This site on a helix-turn-helix domain-containing protein from Pseudomonadota poses a problem of mixed chemistry: charged helical faces flank a short loop, with only a modest hydrophobic patch among them. An antibody Fv must replace the water around these polar groups with suitable partners of its own.

Target sequence: MQSQLLSPKQLADRSGWPVARIRNLIAKQEIRHVRIGGSLFLPENAVDEYLAANMVEPKQKALVLVDSASRV

Starting Fv: VH: EVQLVESGGGLVQPGGSLRLSCAASGFIFSFYAMNWVRQAPGKGLEWVGQIENKASGYTTHYAESVKGRFTISRDDSKNSLYLQMNSLKTEDTAVYYCARGLLEKPYGFAYWGQGTTVTVSS VL: DIVMTQTPLSLSVTPGQPASISCKSSQSLLDSDGKTSLNWVLQKPGQSPQRLIYEVSTRISGVPDRFSGSGSGTDFTLKISRVEAEDVGVYYCMQTLKGYTFGQGTKLEIK

Co-folded model of the target and the binder:
Amino acid sequence: MQSQLLSPKQLADRSGWPVARIRNLIAKQEIRHVRIGGSLFLPENAVDEYLAANMVEPKQKALVLVDSASRV
Amino acid sequence: EVQLVESGGGLVQPGGSLRLSCAASGFIFSFYAMNWVRQAPGKGLEWVGQIENKASGYTTHYAESVKGRFTISRDDSKNSLYLQMNSLKTEDTAVYYCARGLLEKPYGFAYWGQGTTVTVSS
Amino acid sequence: DIVMTQTPLSLSVTPGQPASISCKSSQSLLDSDGKTSLNWVLQKPGQSPQRLIYEVSTRISGVPDRFSGSGSGTDFTLKISRVEAEDVGVYYCMQTLKGYTFGQGTKLEIK
């Protein structure tokens, strides 16, 4: 399956992220990208991939334990 | 490739109902707010409403002209956005576009569908 | 509701000549983050709308530099330094501060 390749500026325009953030993630090798002839490109879905891989879910285990009659 | 494809337009009598759909692909649908925008024949663009993403609790917003008559919903498992239109008026005649919002800043809509035509006429 | 008013509603321009479109909002579009929520959208004949400029003056990639946006507060301008045949269509300003509101549109034609 072929993804459209975008420049960092194009991806910023389409995602709403600042271009500097995208360039920083490229420099840290934390986002999917490729270098072609000295230019950097990212798949159109690269921001979505990054978010999906780095999503931290809120704690769900903060439930209050209930006493039962058997605890006496 | 990001794609948005509207469907469900047609001819309906005043007072009638119609449901529009927008099929989305090429992005993680649940991450984005989704919008409906319409354009009456020979007229300008009018924002109809928005449904926010999953993380924001699917909150809906409507233009005053459609409040109480139109309902926006989504099914993230089907990558689909819906517009239920009730109590239709002739002034609701328009091409209806599906449009995707951005992740952080409200800088307009990066992607638009091709539109589906709704005609409200006797 | 924020009302967006465009002038002119129609203009006819000789190729190579400049064009200017005014957009005024009923209240300031300055957001709490210091950014201004004013965008320009182009609808070419027979096509869906597409973004041209966001945040007053930031061009979308691929938009030629003959297009420029400016303004602040409530007064905004889109300028085309040299109109070309491919520039025909309807131009909308759009506020995104409180809900979304388009101007009435400005139809650009070549004469």
């Amino acid at each position: 399956m072929q993804s459209q390749l975008l420049s960092p500026k194009q991806l910023a325009d389409r995602s709403g992220w600042p271009v500097a953030r995208i360039r920083n993630l490229i420099a840290k090798q934390e986002i999917r990208h490729v270098r072609i002839g000295g230019s950097l490109f990212l798949p159109e879905n690269a921001v979505d991939e990054y978010l999906a891989a780095n999503m931290v879910e809120p704690k769900q285990k903060a439930l209050v334990l209930v006493d039962s009659a058997s605890r006496v | 490739e990001v794609q948005l494809v509207e469907s469900g337009g047609g001819l309906v009598q005043p007072g009638g109902s119609l449901r529009l759909s927008c099929a989305a692909s090429g992005f993680i649908f649940s991450f984005y707010a989704m919008n409906w925008v319409r354009q009456a024949p020979g007229k300008g663009l009018e924002w109809v409403g928005q449904i926010e993403n999953k993380a924001s609790g699917y909150t809906t917003h409507y233009a005053e002209s459609v409040k109480g008559r139109f309902t926006i919903s989504r099914d993230d498992s089907k990558n689909s956005l819906y517009l239920q239109m009730n109590s239709l008026k002739t002034e609701d005649t328009a091409v209806y576009y599906c449009a995707r919002g951005l992740l952080e800043k409200p800088y307009g809509f990066a992607y638009w569908g091709q539109g589906t035509t709704v005609t409200v006429s006797s | 509701d924020i009302v967006m008013t465009q002038t002119p509603l129609s203009l006819s321009v000789t190729p190579g000549q400049p064009a200017s479109i005014s957009c005024k909002s009923s209240q300031s579009l300055l957001d709490s983050d210091g950014k201004t929520s004013l965008n320009w959208v182009l609808q070419k004949p027979g096509q869906s709308p597409q973004r041209l400029i966001y945040e007053v003056s930031t061009r979308i990639s691929g938009v030629p530099d003959r297009f420029s946006g400016s303004g602040s507060g409530t007064d905004f301008t889109l300028k085309i330094s040299r109109v070309e045949a491919e520039d025909v269509g309807v131009y909308y300003c759009m506020q995104t501060l409180k809900g979304y509101t388009f101007g009435q549109g400005t139809k650009l034609e070549i004469k």

All structures, and all gains or losses described, are computed estimates rather than measurements. H: and L: mark the antibody's heavy and light chains, unprefixed residues belong to the target, and numbering runs sequentially along each chain. Each step applies its swaps to the incumbent, the best design so far.

Step 1, H:A33P+H:K105R, changes CDR-H1 and CDR-H3 residues that have no lasting target contact. The variant ranks better and becomes the incumbent. In a shifted pose, H:R105 forms a backbone-to-backbone hydrogen bond with G16, while H:P33 stays off the target. H:Q50 and H:H61 reach the target's tail at A69, and H:V2 loses its bond to E44. Since the new G16 bond uses backbone atoms, either swap may act by repositioning a loop.

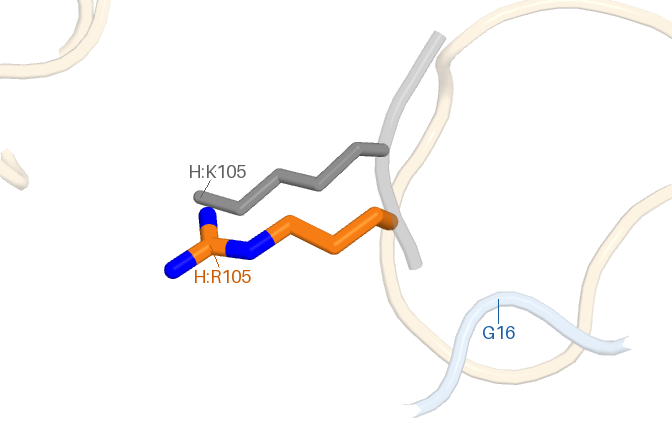
H:K105R beside G16, with the old side chain gray, the new one orange and the target blue. In every panel, a dashed line is a polar contact in that particular model; the description keeps to bonds found in a majority of the models.

Step 2, H:Y32F+H:Y111E+L:Y54G, replaces tyrosines that hydrogen-bond to D48, E44 and D13, respectively. Predicted affinity decreases, and the incumbent stays. The pose moves, H:F32 only grazes S15 and D48, and the other new residues make no lasting contact. The likely cost is the loss of hydroxyl donors suited to these carboxylates.

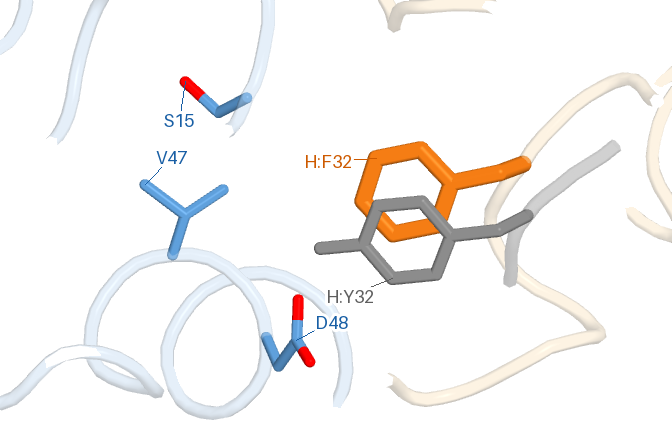
H:Y32F with S15, V47 and D48.

Step 3 is H:Y32F+H:S56G+H:R100K+L:Y54K. The tyrosines bond to D48 and D13, H:R100 bonds to the R14 backbone, and H:S56 brushes L63 and V64. This combination ranks far worse and is dropped. No reliable complex emerges, so explanations are tentative, but lysine may reproduce neither arginine's nor tyrosine's bonding geometry.

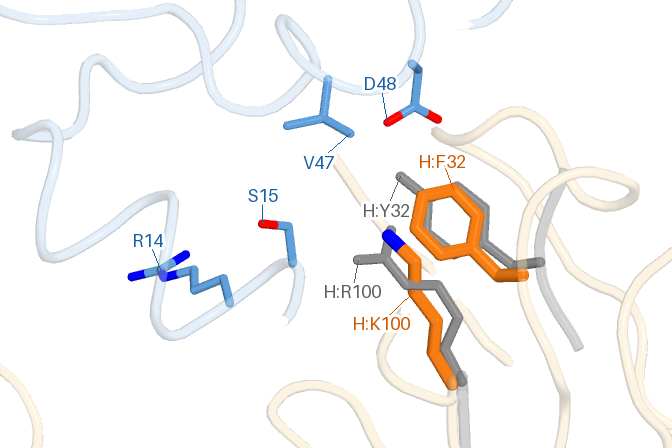
H:Y32F+H:R100K with R14, S15, V47 and D48.

In step 4, H:Y32K+H:A55M+L:Y100T alters the D48-binding tyrosine, an alanine skimming A62 to V64, and a CDR-L3 tyrosine that bonds to D67 and rests against A69. Predicted binding is far weaker. The variant cannot be placed with confidence; losing both aromatic hydrogen-bond donors is a plausible cause.

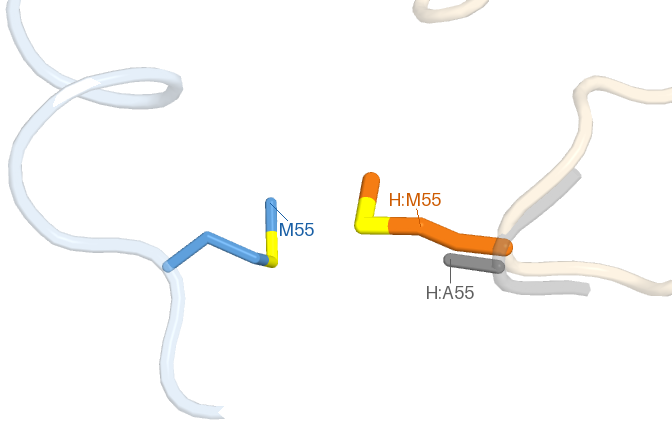
H:A55M with the target's M55.

Step 5 makes H:Y32R+H:Q50D+H:L103W+H:E104T. H:Y32 bonds to D48 and H:Q50 to D67; H:L103 lies against W17 and L51 while pairing backbones with S15; H:E104 forms a salt bridge with R21. The swaps are predicted to weaken binding greatly. Without a dependable pose, crowding by tryptophan cannot be distinguished from lost polar contacts.

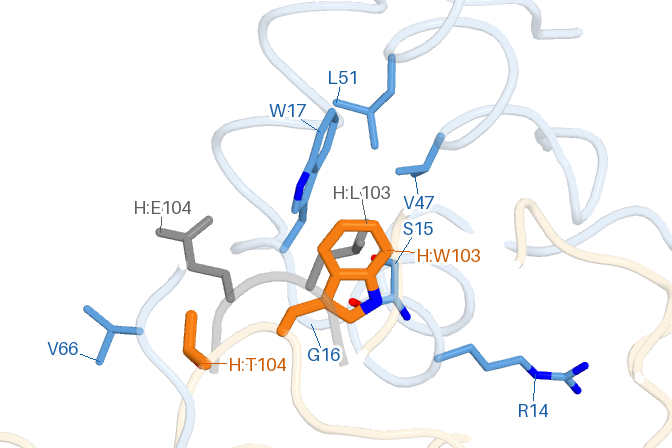
H:L103W+H:E104T, superimposed on the incumbent's pose, near S15, W17, V47 and L51.

Step 6, H:A55L+H:L102P+H:E104F+L:G99T, changes the alanine near the tail, the leucine covering S15 and G16, the partner of R21, and a glycine whose backbone bonds to S68. Predicted affinity decreases sharply, and the binding geometry is uncertain. Proline may distort CDR-H3, and phenylalanine cannot balance the charge of R21.

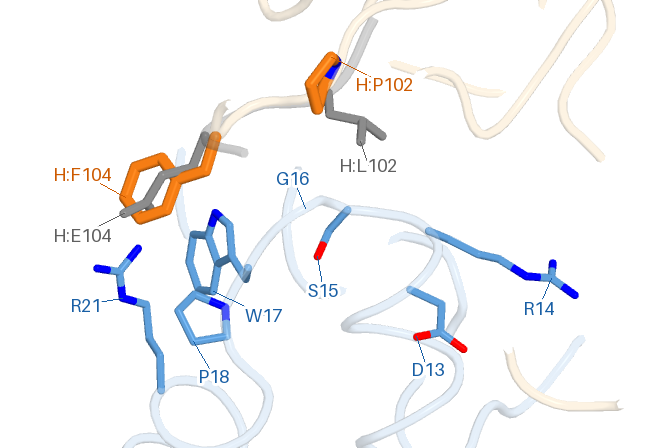
H:L102P+H:E104F with target residues D13 to P18 and R21.

Step 7, H:F31R+L:L97T, replaces a ring lying against D48, L51 and A52, and a leucine whose backbone bonds to R71. The pair ranks far worse and yields no trustworthy pose. Although D48 could attract arginine, neighboring L51 and A52 probably suit a hydrophobic group better. The light-chain swap may also contribute.

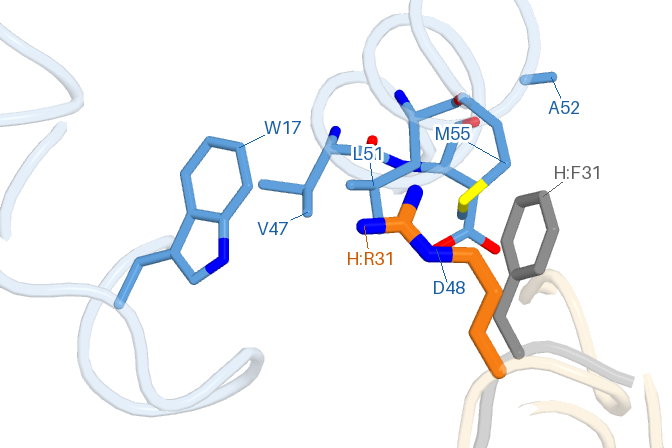
H:F31R, superimposed on the incumbent's pose, near D48, L51, A52 and M55.

Step 8, H:L102S+H:Y111I+L:Y100R, changes the leucine over S15 and G16, the tyrosine touching R14 and bonding to E44, and the tyrosine bonding to D67. The set is predicted to be very harmful. New contacts cannot be assigned, but reduced nonpolar cover and missing tyrosine bonds could both matter.

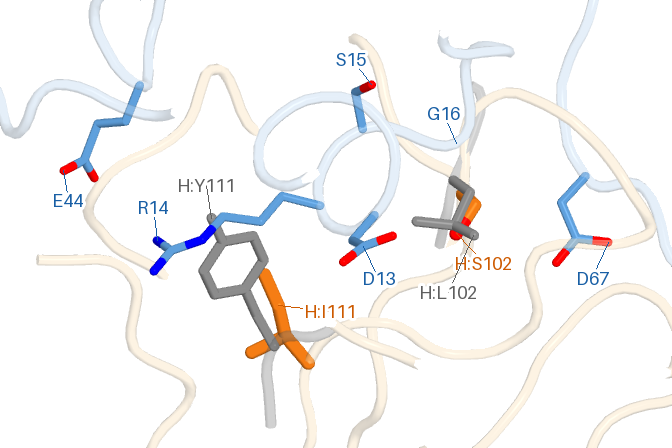
H:L102S+H:Y111I with R14, S15, G16 and E44.

Step 9 is H:F31Y+H:Y107I+L:K35N+L:S37G. Of the old residues, only H:F31 steadily touches the target, at D48, L51 and A52. Predicted affinity increases, and this variant replaces the step 1 incumbent. H:Y31 retains D48 and L51, H:I107 meets D13, and both CDR-L1 positions remain out of contact. H:R105 gains hydrogen bonds to the A12 and G16 backbones and H:E104 reaches P18, while contacts from H:Q50 to A69 and L:D31 to R71 lapse. Closer seating of CDR-H3 may explain the gain, though no single swap can be credited.

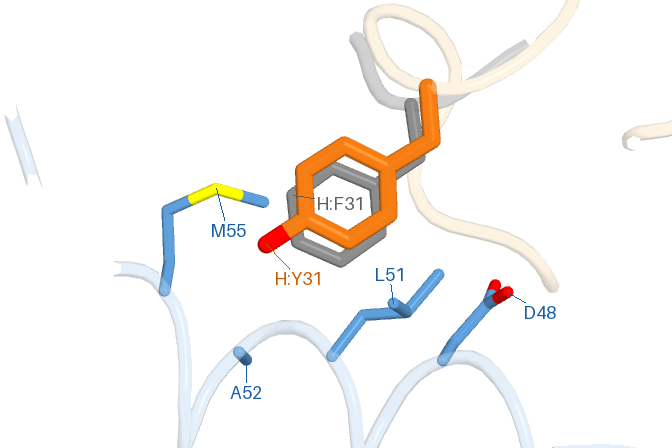
H:F31Y with D48, L51, A52 and M55.

Step 10, H:R100Q+H:L102G+L:R59W, replaces the arginine bonded to the R14 backbone, the leucine over S15 and G16, and an arginine whose backbone bonds to K9. Predicted binding is much weaker, so the incumbent stands. L:W59 keeps the K9 bond, but the new heavy-chain residues scarcely reach the target. The pose shifts and H:R105 loses bonds to A12, G16 and W17, suggesting that the shortened side chains no longer hold CDR-H3 in place.

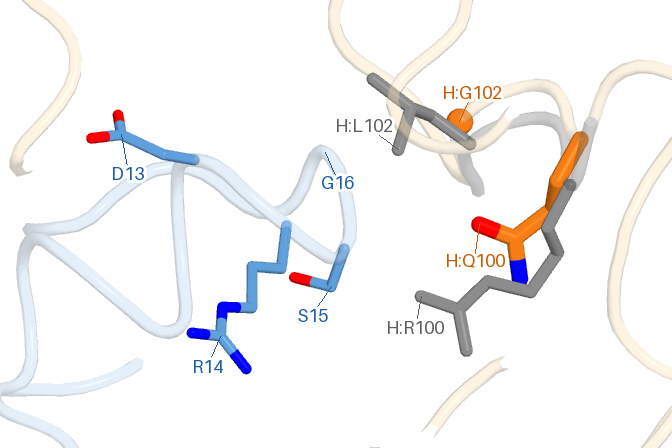
H:R100Q+H:L102G with D13, R14, S15 and G16.

Step 11, H:L102K+H:I107H, puts polar groups where leucine covers S15 and G16 and isoleucine touches D13. It ranks far worse. H:K102 nevertheless gains a salt bridge and a hydrogen bond with D13, which H:H107 only brushes. In the shifted pose, H:R105 loses bonds to A12 and G16, and H:E104 leaves P18. The new charge pair apparently fails to repay those losses and the cost of dehydrating lysine.

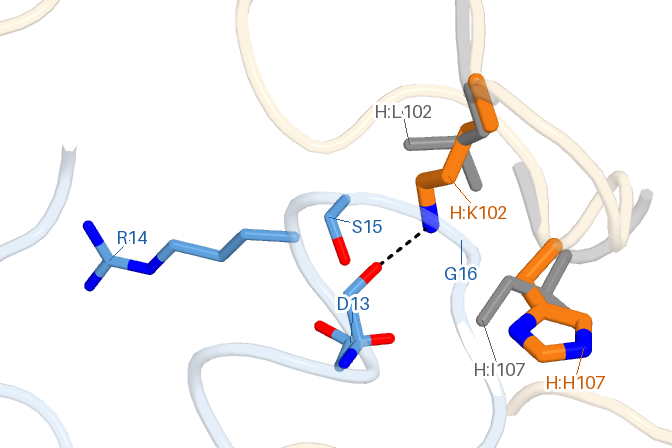
H:L102K+H:I107H with target residues D13 to G16.

Step 12 is H:E104G+H:R105Q+H:I107P+L:D33N. H:E104 engages P18 and R21, H:R105 bonds to the A12, G16 and W17 backbones, H:I107 touches D13, and L:D33 has no regular partner. Predicted affinity decreases steeply. The pose moves, leaving glancing contacts at H:G104 and H:Q105 and none that persists at H:P107; H:L103 also loses W17. Stripping CDR-H3 of its polar anchors is the likely reason.

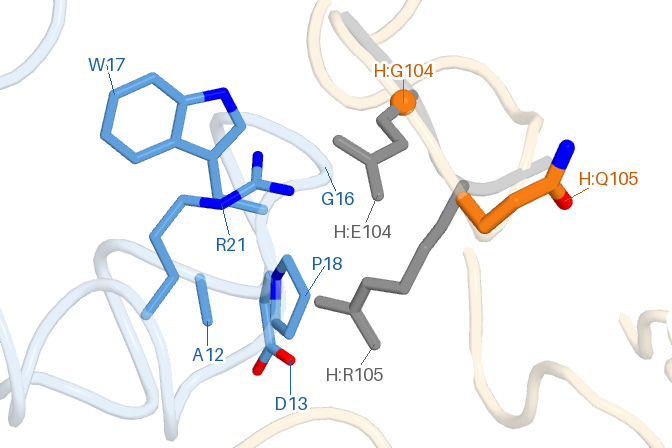
H:E104G+H:R105Q with A12, G16, W17, P18 and R21.

Step 13, H:Y31L+L:G37L+L:G99L, replaces the tyrosine against D48 and L51 and two glycines currently without stable target contacts. It is predicted to strengthen binding and becomes the incumbent. H:L31 keeps both partners, so an aromatic ring seems unnecessary there. The light-chain leucines stay off the target, and a pose shift loosens H:I107 from D13 and L:S61 from Q10. These contacts do not explain the gain.

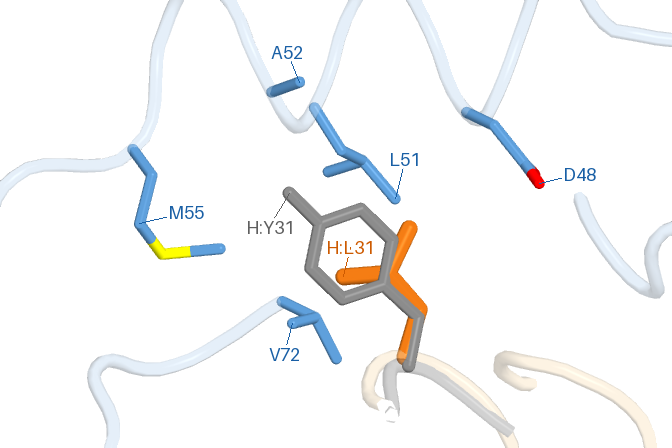
H:Y31L with D48, L51, A52 and M55.

Step 14 makes H:L102A+H:R105F+H:I107R+H:Y111Q. H:L102 covers S15 and G16, H:R105 grips G16 to P18, H:I107 grazes D13, and H:Y111 bonds to R14 and E44. The variant ranks far worse and is discarded. Its placement is unresolved, but phenylalanine lacks arginine's side-chain donors and alanine offers less cover, either of which could loosen the loop.

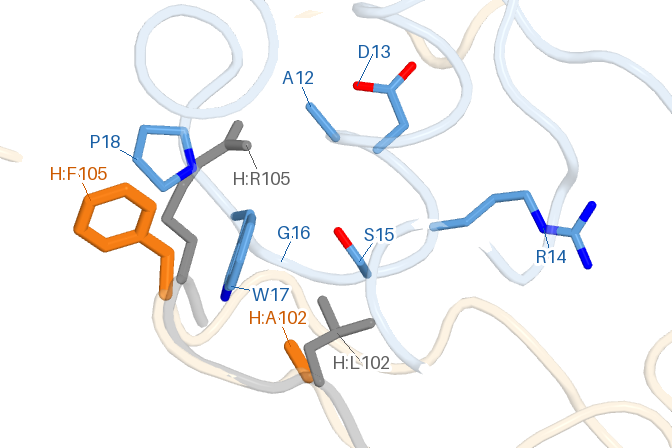
H:L102A+H:R105F with target residues A12 to P18.

Step 15, H:E104P+H:R105Q, changes the glutamate engaging P18 and R21 and the arginine bonded to G16 and W17. Predicted binding is far weaker, with no credible pose. Losing the salt bridge, constraining the backbone and shortening the donor side chain may all contribute.

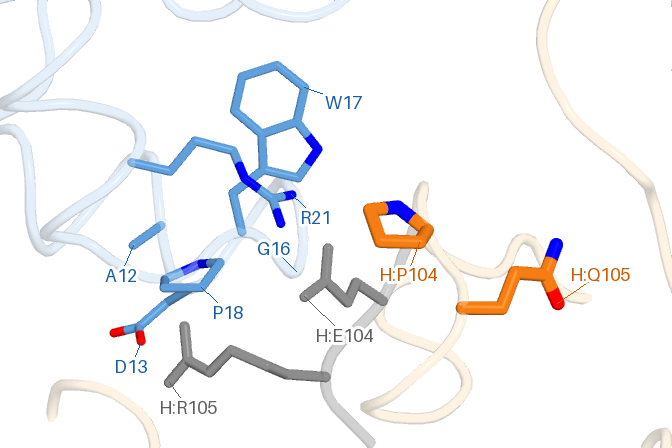
H:E104P+H:R105Q with G16, W17, P18 and R21.

Step 16, H:L31F+H:A55L+H:E104I, alters the leucine against D48 and L51, an alanine now clear of the target, and the glutamate at P18 and R21. The set is predicted to be very harmful. H:F31 extends to A52 and M55, H:L55 brushes M55, and H:I104 lies against W17 and P18, while H:L103 loses W17. The added hydrophobic contact apparently cannot make up for the R21 salt bridge, although that swap is not tested alone.

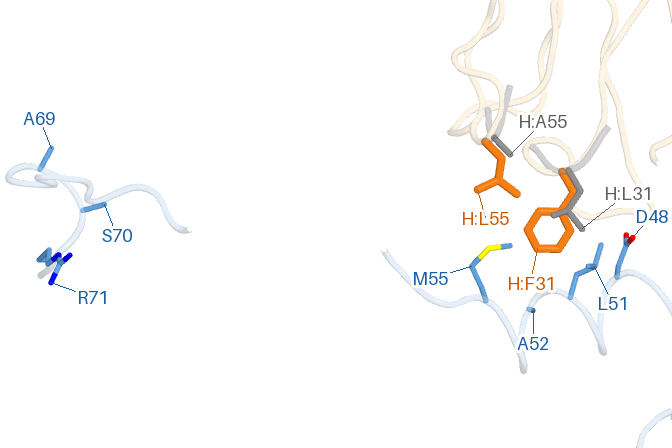
H:L31F+H:A55L with D48, L51, A52 and M55.

The best design overall is the step 13 incumbent, which ranks far better than the start and has a confidently predicted interface. It carries H:F31L+H:A33P+H:K105R+H:Y107I+L:K35N+L:S37L+L:G99L.

Final Fv: VH: EVQLVESGGGLVQPGGSLRLSCAASGFIFSLYPMNWVRQAPGKGLEWVGQIENKASGYTTHYAESVKGRFTISRDDSKNSLYLQMNSLKTEDTAVYYCARGLLERPIGFAYWGQGTTVTVSS VL: DIVMTQTPLSLSVTPGQPASISCKSSQSLLDSDGNTLLNWVLQKPGQSPQRLIYEVSTRISGVPDRFSGSGSGTDFTLKISRVEAEDVGVYYCMQTLKLYTFGQGTKLEIK

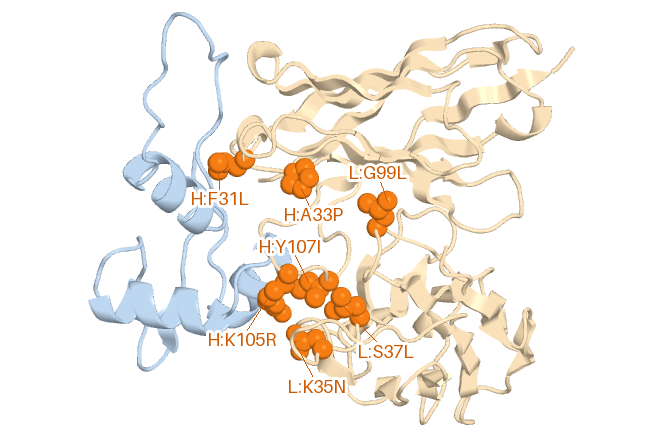
The whole final complex, with the target pale blue, the binder pale orange and side chains that differ from the start as orange spheres.

The predictions favor a CDR-H3 fitted closely to the target's loop: leucines at H:102 and H:103 over S15 to W17, glutamate at H:104 facing R21, and arginines at H:100 and H:105 bonding to exposed backbone. Around this core, they favor tyrosine donors at H:32, H:111 and L:54 for D48, E44 and D13, with L:R51 and L:S61 also holding D13, and a leucine or aromatic residue at H:31 against L51. Contacts with the target's tail appear dispensable.

Because every step combines swaps, these preferences remain inferences. The predictions disfavor sets that remove the tyrosine hydroxyls or the R21 salt bridge, replace H:R105, put a charge at H:31, or make H:102 small, polar or proline. A new contact seems to be worth little when it displaces the existing bonds to the target's loop.